Mutating an antibody Fv against Mini-ribonuclease 3

The surface this antibody covered on Mini-ribonuclease 3, from Bacillota, was mostly helical, with small alanine side chains lying among charged glutamates and arginines. All the structures were computed rather than measured, so read every effect on binding as a prediction.

Target sequence: MNRDAFPNGQLPGSLELAYLGDTLWDLMVRTRLVRKGGRMRDLHRAAVKQVCAKAQSDALARIEAALTEEESAVVRRARNAKQTPPRNADPGDYHRATALEALVGWLYLNGQTARMDELMNAALPEEK

Starting Fv: VH: QITLKESGPTLVKPTQTLTLTCTVSGFSLTKYGVHWIRQPPGKALEWLGVIWSDGDKRYNAAFMSRLTITKDNSKNQVVLTMNNMDPVDTATYYCARISSGGNGFAYWGQGTLVTVSS VL: DIQMTQSPSSLSASVGDRVTITCKASQDISSLLAWYQQKPGKAPKLLIYDASKLQTGVPDRFSGSGYGTDFTFTISSLQPEDIATYFCQQRLSYPLTFGQGTKLEIK

The two are predicted to dock like this:
């Protein structure tokens, strides 16, 4: 899917980008875990840990300096987007998680899947 | 042609406030952020902070309590203010911009040596 | 903060020699490393970004490699104009951090 599928070729707003990016990040994390292998119970538990708001917040913080000017602008716009975090969530983590998801959605709609992989690999360092 | 140039005082007394101006040409401050980086004599470069195209900022925590970066887009100027200068702050101060396509500092000012002494 | 450690701190070589400088990051930085050249009294010049990609206008005798924590910078055939200090920089996380530099001299 690319930006030509949207009216006037304009990309959706930050929250809509994060809506798409939530699914994409989850897919990318699970794909990485399947390639690594292991028992399905362990893969599920690892995926849940890596897709929560805190983990996404940490992932964004880790790669923040690696972003281009345009990518950084997407992140900052999404972090500042008006939304009400769940009562049990740290507000800062929730906003940063939304920003990571918006970045992923933005890259996807621009057809930059190789860049998505680069950033995910940098954001999630390898474990044993 | 993309250029950056630092200007300001070259000698500052301890406890005084340093103000440096980076004047840019060949690109818009509404499109690119500008970073401040310093180099003490004979030592490694130290990143101080950035002001992005939208006016948001990030500071190195080591300097955060006494560092302010501002800009004026219409004047093509980015201003570094550092309070409470000390002799250990003696350094060459640079402003710099990242490449359009890469993730490195492709454009640097010539630098200005600031000496902090009585 | 991510610490960048270079070796050697200084190096003396002859024109035509192959020169190798290493840089080690205190954490995995993927390929997010740049190499700079700095001549006395001058601003740094970007040579290599993303560990191995040559900046436009840089001679191809300069190269880089590495991933994760261990990186190598190479000059395939040293030229007289290559006298400078060379240093690495990580671009993964703020604050941006630089290696202490390697001073290269001609014998």
């Amino acid at each position: 899917m690319n930006r030509d599928a949207f009216p006037n070729g304009q990309l959706p707003g930050s929250l809509e980008l994060a809506y798409l990016g939530d699914t994409l990040w989850d897919l990318m994390v699970r794909t990485r875990l399947v390639r690594k292998g292991g028992r399905m119970r362990d893969l599920h538990r690892a995926a849940v840990k890596q897709v929560c708001a805190k983990a996404q917040s940490d992932a964004l913080a880790r790669i923040e300096a690696a972003l281009t000017e345009e990518e950084s602008a997407v992140v900052r716009r999404a972090r500042n987007a008006k939304q009400t975090p769940p009562r049990n969530a740290d507000p800062g983590d929730y906003h940063r998680a939304t920003a990571l998801e918006a970045l992923v959605g933005w890259l996807y709609l621009n057809g930059q899947t190789a860049r998505m992989d680069e950033l995910m690999n940098a954001a999630l360092p390898e474990e044993k | 042609q993309i250029t950056l140039k630092e200007s300001g005082p070259t000698l500052v007394k301890p406890t005084q406030t340093l103000t440096l101006t980076c004047t840019v040409s060949g690109f818009s401050l509404t499109k690119y952020g500008v970073h401040w980086i310093r180099q003490p004599p004979g030592k490694a470069l130290e990143w101080l902070g950035v002001i992005w195209s939208d006016g948001d900022k990030r500071y190195n925590a080591a300097f955060m309590s006494r560092l302010t970066i501002t800009k004026d887009n219409s004047k093509n100027q980015v201003v570094l203010t550092m309070n409470n200068m000390d002799p250990v702050d003696t350094a060459t101060y640079y402003c710099a911009r990242i490449s359009s396509g890469g993730n490195g500092f492709a454009y640097w000012g010539q630098g200005t040596l600031v000496t902090v002494s009585s | 903060d991510i610490q960048m450690t270079q070796s050697p701190s200084s190096l003396s070589a002859s024109v035509g020699d192959r020169v190798t400088i290493t840089c080690k990051a205190s954490q995995d930085i993927s390929s997010l490393l740049a190499w700079y050249q700095q001549k006395p009294g001058k601003a740094p010049k970007l040579l290599i970004y993303d560990a191995s990609k040559l900046q436009t206008g840089v001679p191809d005798r300069f190269s880089g490699s590495g991933y994760g924590t261990d990186f190598t910078f190479t000059i395939s055939s040293l030229q007289p104009e290559d006298i400078a200090t060379y240093f690495c920089q990580q671009r993964l996380s703020y604050p941006l951090t630089f290696g202490q530099g390697t001073k290269l001299e001609i014998k």

Numbering runs sequentially along each chain and follows no antibody scheme. Binder residues are marked heavy-chain or light-chain.

In the starting model, light-chain CDR-L3 lay along the target from Arg62 to Ala66, while CDR-L1 reached target Arg62, Ala66 and Ala122. Heavy-chain CDR-H1 met target Glu69, and CDR-H2 formed salt bridges with target Glu64, Arg76 and Arg79. Each variant was made from the running best, initially this Fv, and compared with it.

1. Light-chain Y94F removed the hydroxyl from a CDR-L3 tyrosine that rested against target Glu64 and Ala65. The variant's predicted bond with the target was about as strong as in the running best. Phenylalanine covered the same residues, suggesting that the ring supplied the contact. The mutation was not kept.

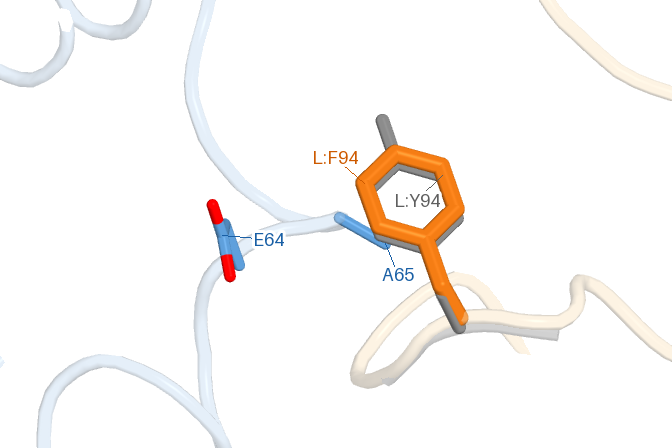
Light-chain Y94F beside target Glu64 and Ala65, with the old side chain in gray, the new one in orange and target residues in blue. Dashes in these pictures mark polar contacts in a single prediction; the discussion ignores those that don't recur across predictions.

2. Heavy-chain N103L was paired with light-chain L92Y. The CDR-H3 asparagine had no consistent target contact, whereas the CDR-L3 leucine packed against target Arg62 and Ile63 and shared a backbone hydrogen bond with target Ala65. The pair made for a far worse predicted binder and was discarded. The Fv could not be placed reliably on the target. Changing the leucine seemed the likelier cause, given its contacts, but this variant could not separate the mutations.

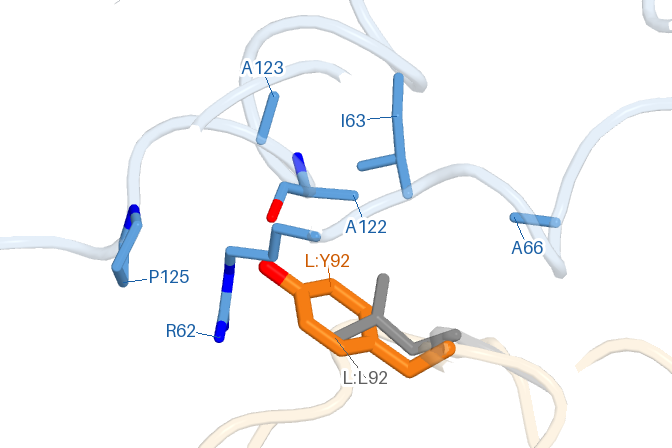
Light-chain L92Y, laid onto the earlier design's pose, near target Arg62, Ile63, Ala66 and Ala122.

3. Heavy-chain D54E lengthened a CDR-H2 aspartate that lay against target Arg76 and formed a salt bridge with it. The variant was expected to bind far more weakly than the running best, so aspartate stayed. No dependable binding geometry emerged. Since the charge was unchanged, the extra methylene probably put the carboxylate in a less useful place.

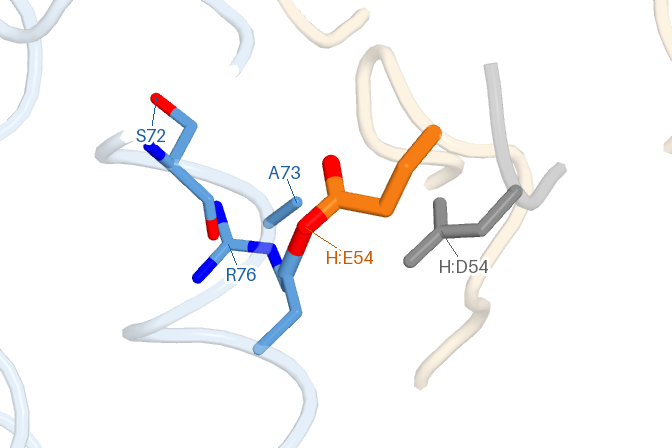
Heavy-chain D54E with target Ser72, Ala73 and Arg76.

4. Heavy-chain G33S added a small polar side chain in CDR-H1, where glycine had hydrogen-bonded to target Glu69 through its backbone. The computed binding verdict was favorable, and this became the running best. Serine kept the backbone bond and also reached Glu69 with its side chain. A hydroxyl is a good donor to a carboxylate, which plausibly explained the gain.

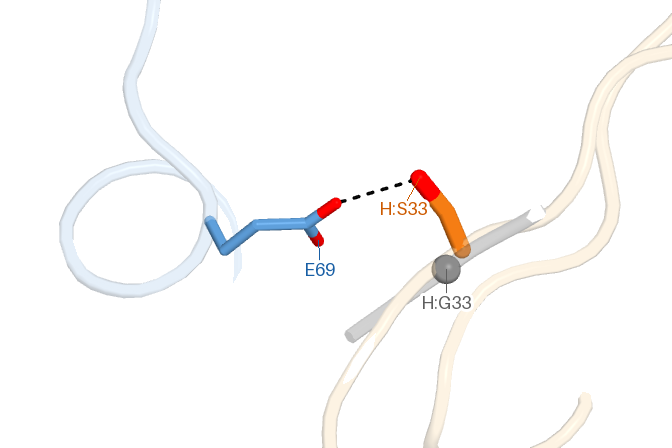
Heavy-chain G33S with target Glu69.

5. Light-chain L92V shortened the leucine that touched target Arg62 and Ile63 and, in the new running best, made backbone hydrogen bonds with target Ala65 and Ala66. Predicted binding dropped, and leucine was retained. Valine held on to Arg62 and Ala65 but lost the Ile63 packing and the Ala66 bond. Neighboring light-chain Ser93 also lost its bond to the target Arg62 backbone. The shorter, beta-branched side chain probably lacked reach and shifted the loop.

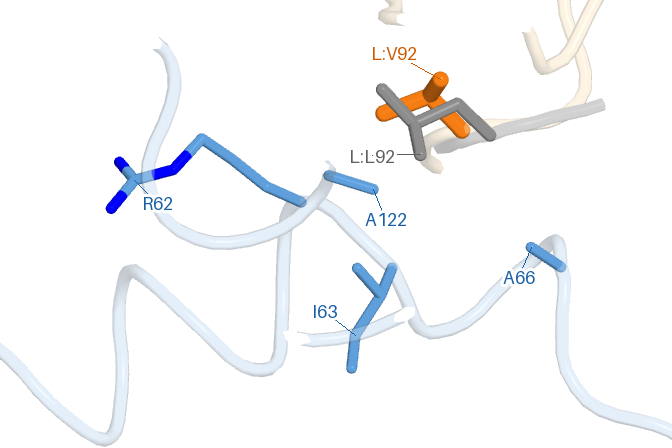
Light-chain L92V among target Arg62, Ile63, Ala66 and Ala122.

6. Light-chain L92K put a flexible, positively charged side chain in place of the same leucine, against target Arg62 and Ile63. The interface was predicted to become far weaker, and the mutation was dropped. Lysine only grazed target residues Arg62 through Ala66 and Ala122, and light-chain Ser93 again lost its hydrogen bond. A positive charge was likely a poor match for a largely nonpolar spot beside an arginine.

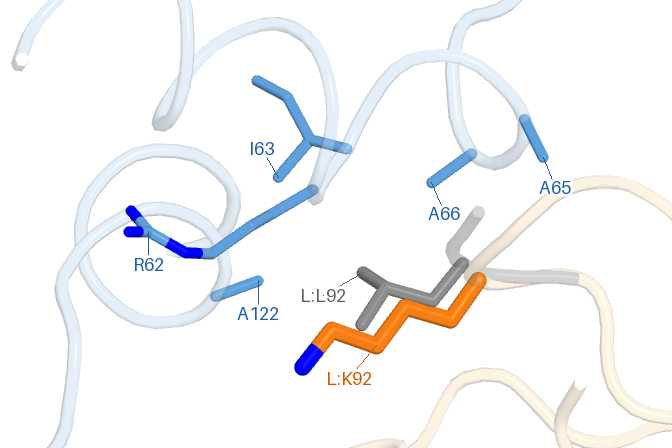
Light-chain L92K with target Arg62, Ile63, Ala65, Ala66 and Ala122.

7. Light-chain L92Y, now alone, replaced the leucine on target Arg62 and Ile63 with an aromatic residue. The modelled bond with the target was far weaker than in the running best, which stood. There was no trustworthy pose to inspect, but tyrosine may have been too bulky. This mutation could therefore have accounted for variant 2, although the effect of heavy-chain N103L remained unknown.

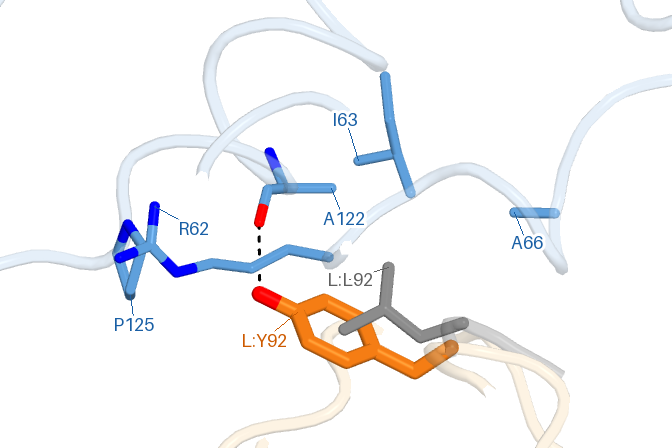
Light-chain L92Y with target Arg62, Ile63, Ala66, Ala122 and Pro125.

8. Heavy-chain S33A removed the hydroxyl bonded to target Glu69, while light-chain L92K replaced the leucine contacting target Arg62 and Ile63. Together they made for a far worse predicted binder, and neither was kept. The placement of the Fv was uncertain. Because the lysine had already been very damaging alone, little could be inferred about the alanine.

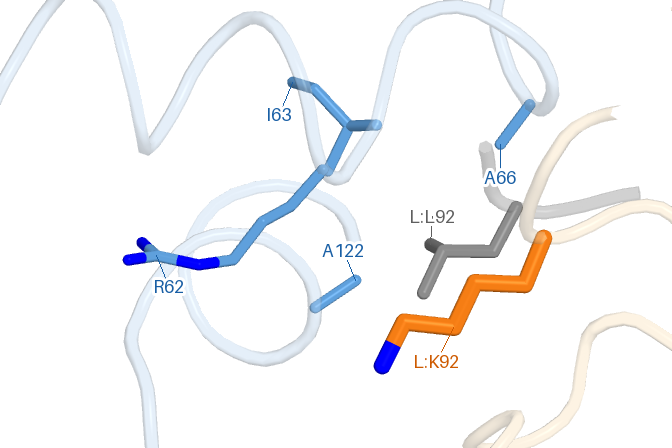
Light-chain L92K near target Arg62, Ile63, Ala66 and Ala122.

9. Light-chain S93R replaced the CDR-L3 serine whose side chain hydrogen-bonded to the backbone of target Arg62. The variant was expected to bind far more weakly than the running best and was set aside. The new arginine sat near the likewise positive Arg62, and light-chain Leu92 lost its packing on target Arg62 and Ile63 along with its bond to target Ala65. Heavy-chain Ser53 gained a hydrogen bond to target Arg76, apparently too little to compensate. Repulsion, added bulk and the missing hydroxyl could all have unsettled CDR-L3.

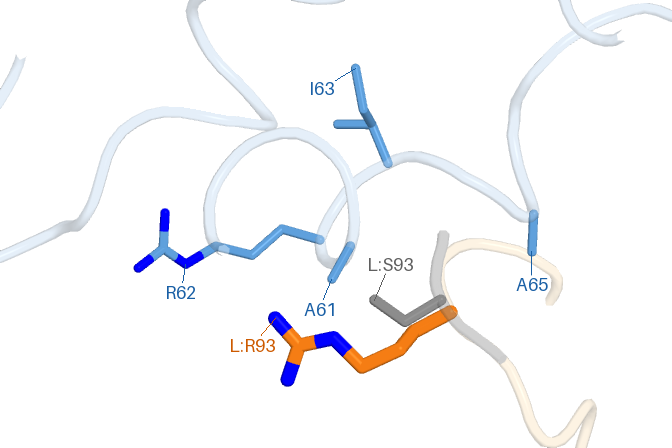
Light-chain S93R with target Ala61, Arg62, Ile63 and Ala65.

10. Light-chain S93A simply deleted the hydroxyl that reached the target Arg62 backbone. The computed verdict on binding was strongly unfavorable, so serine stayed. No convincing bound arrangement was found. Alanine added neither bulk nor charge, which pointed to the serine's hydrogen bond as important in its own right.

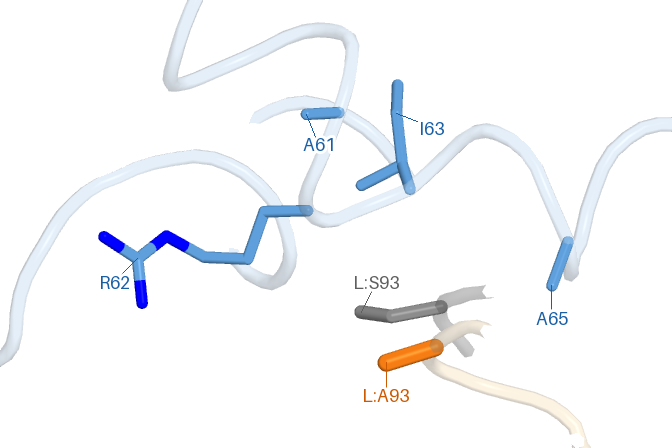
Light-chain S93A with target Ala61, Arg62, Ile63 and Ala65.

11. Light-chain Y94F was tried again on the tyrosine lying against target Glu64 and Ala65, this time with heavy-chain Ser33 present. Predicted binding rose, and the variant became the running best. Phenylalanine touched the same residues as tyrosine, so the contacts did not explain the gain. Given the neutral result in variant 1, the benefit may have depended on the background or on variation between predictions.

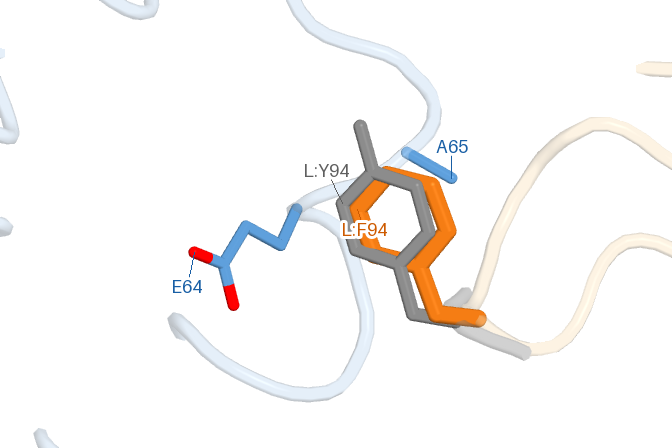
Light-chain Y94F against target Glu64 and Ala65.

12. Heavy-chain K31E and S33A both changed CDR-H1 near target Glu69, which the lysine brushed and the serine held through backbone and side chain. The interface was predicted to become far weaker, and both were rejected. The new glutamate made only glancing contact, alanine kept just the backbone bond, and heavy-chain Tyr32 no longer packed against Glu69. Losing a donor and bringing an acid near another acid were both plausible costs, but their shares could not be separated.

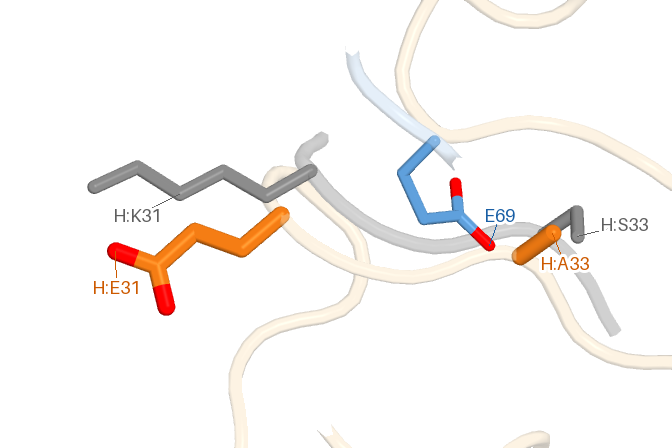
Heavy-chain K31E and S33A around target Glu69.

13. Heavy-chain S33Y exchanged the serine bonded to target Glu69 for a much larger hydroxyl-bearing residue. The predicted bond with the target was far weaker than in the running best, and serine was retained. The complex had no well-defined pose. Since glycine had been tolerated and serine favored, there was probably too little room for a ring.

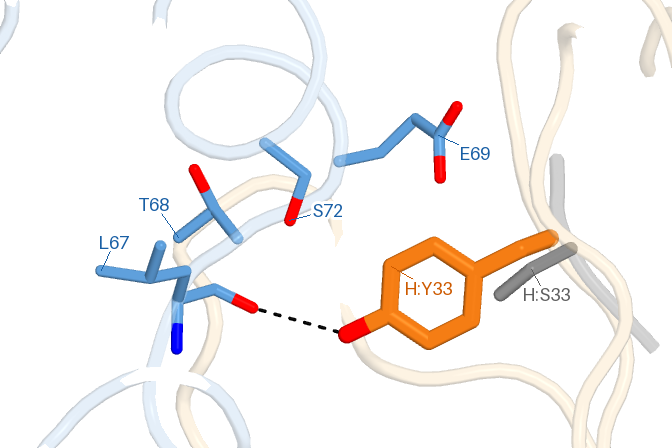
Heavy-chain S33Y with target Leu67, Thr68, Glu69 and Ser72.

14. Heavy-chain N103R came with light-chain L32F. The asparagine had no lasting target contact, and the CDR-L1 leucine rested on target Ala66. The pair made for a better predicted binder, and both were carried forward. Phenylalanine kept the Ala66 contact and extended to target Glu118 and Ala122, while the arginine found no steady partner. A broad ring spanning neighboring helical segments was a reasonable explanation, but neither mutation was tested alone, so the credit belonged to the pair.

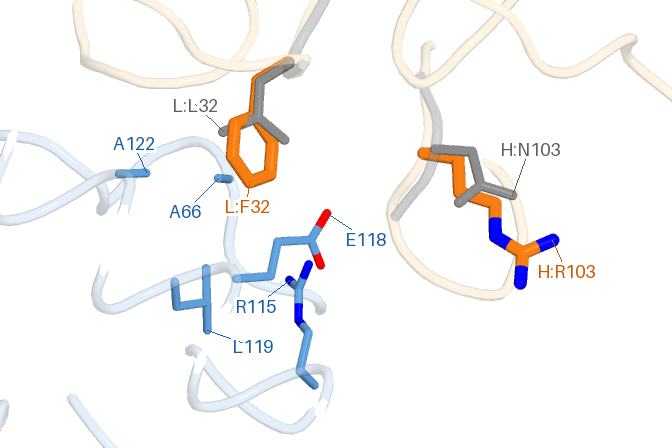
Light-chain L32F and heavy-chain N103R with target Ala66, Arg115, Glu118, Leu119 and Ala122.

15. Light-chain R91G removed the side chain of a CDR-L3 arginine that, in the running best, bonded backbone to backbone with target Ala66. The variant was expected to bind about as tightly and was not adopted. Glycine preserved that bond, suggesting that the side chain mattered little in this background. Heavy-chain Arg103 also came near the positive charge of target Arg115, without an evident net penalty.

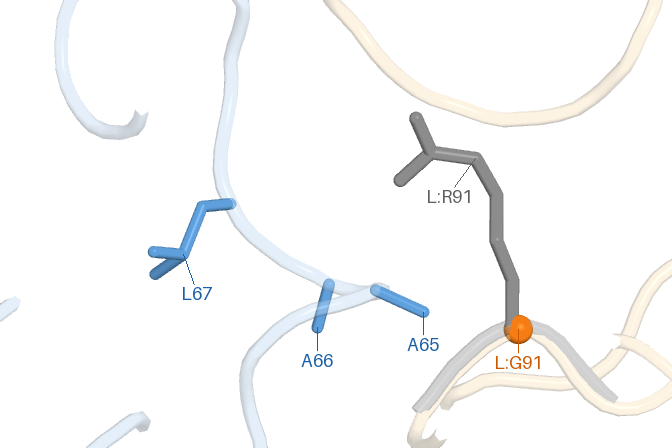
Light-chain R91G with target Ala65, Ala66 and Leu67.

16. Heavy-chain D54Q replaced the aspartate salt-bridged to target Arg76 with a longer, neutral amide. The modelled binding verdict was unfavorable, and aspartate stayed. Glutamine only skimmed target Ala73, Arg76 and Arg77, and heavy-chain Trp52 lost a hydrogen bond to target Ser72. Heavy-chain Asp56 picked up a salt bridge to Arg76, perhaps softening the loss. Together with D54E, this suggested that the site favored a short acid, and that charge could not make up for excess length.

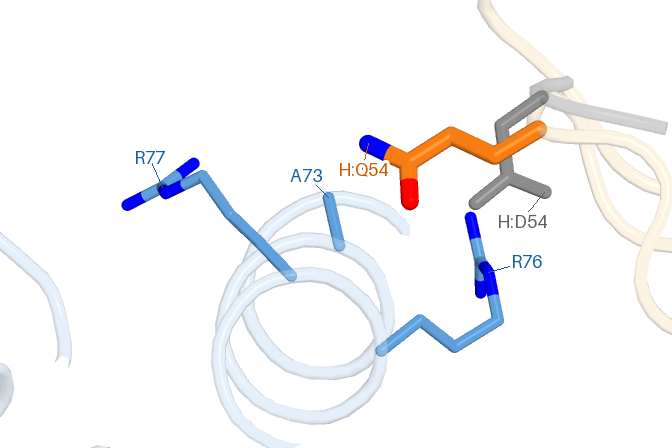
Heavy-chain D54Q with target Ala73, Arg76 and Arg77.

17. Heavy-chain G102A added a methyl to a CDR-H3 glycine that scarcely reached target Thr68, and light-chain F94Y restored the hydroxyl on the ring against target Glu64 and Ala65. Predicted binding stayed about level, so neither was kept. Alanine now packed against Thr68, and tyrosine retained the ring's contacts. Both effects may have been small, or a gain from one may have offset a loss from the other.

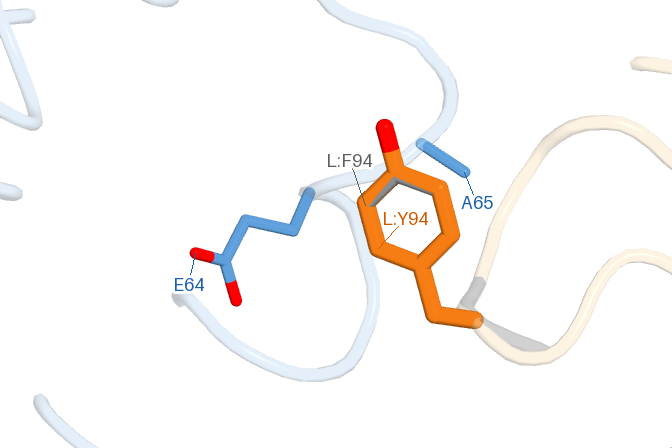
Light-chain F94Y with target Glu64 and Ala65.

The overall best was variant 14, carrying heavy-chain G33S and N103R with light-chain L32F and Y94F. It was predicted to bind far better than the starting Fv, and its interface was modelled with confidence.

Final Fv: VH: QITLKESGPTLVKPTQTLTLTCTVSGFSLTKYSVHWIRQPPGKALEWLGVIWSDGDKRYNAAFMSRLTITKDNSKNQVVLTMNNMDPVDTATYYCARISSGGRGFAYWGQGTLVTVSS VL: DIQMTQSPSSLSASVGDRVTITCKASQDISSFLAWYQQKPGKAPKLLIYDASKLQTGVPDRFSGSGYGTDFTFTISSLQPEDIATYFCQQRLSFPLTFGQGTKLEIK

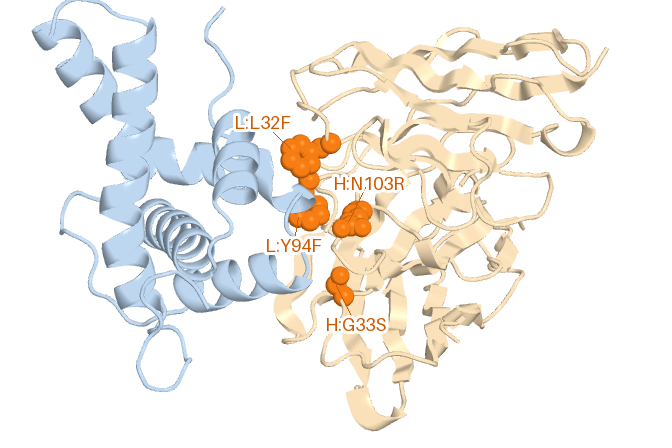
The whole final complex, with the target in pale blue, the binder in pale orange and side chains that differ from the start as orange spheres.

On this target, the predictions favored a CDR-L3 fitted closely to the helix from Arg62 to Ala66. That meant a medium-sized aliphatic side chain, light-chain Leu92, against target Ile63, and a small hydroxyl, light-chain Ser93, at the target Arg62 backbone. Light-chain position 94 supplied a ring over target Glu64 and Ala65, with an inconsistent preference for phenylalanine, while light-chain position 91 contributed mainly backbone. Light-chain Phe32 spread across target Ala66, Glu118 and Ala122, though its benefit was seen only alongside heavy-chain Arg103.

From the heavy chain, the predictions favored a small donor, Ser33, for target Glu69, and a short acid, Asp54, for target Arg76. Heavy-chain Tyr32, Trp52, Asp56 and Arg58 added aromatic packing and salt bridges but were never varied. The changes to avoid were shortening, enlarging or charging light-chain Leu92, removing the light-chain Ser93 hydroxyl, lengthening heavy-chain Asp54, putting a ring at heavy-chain position 33, and combining heavy-chain K31E with S33A.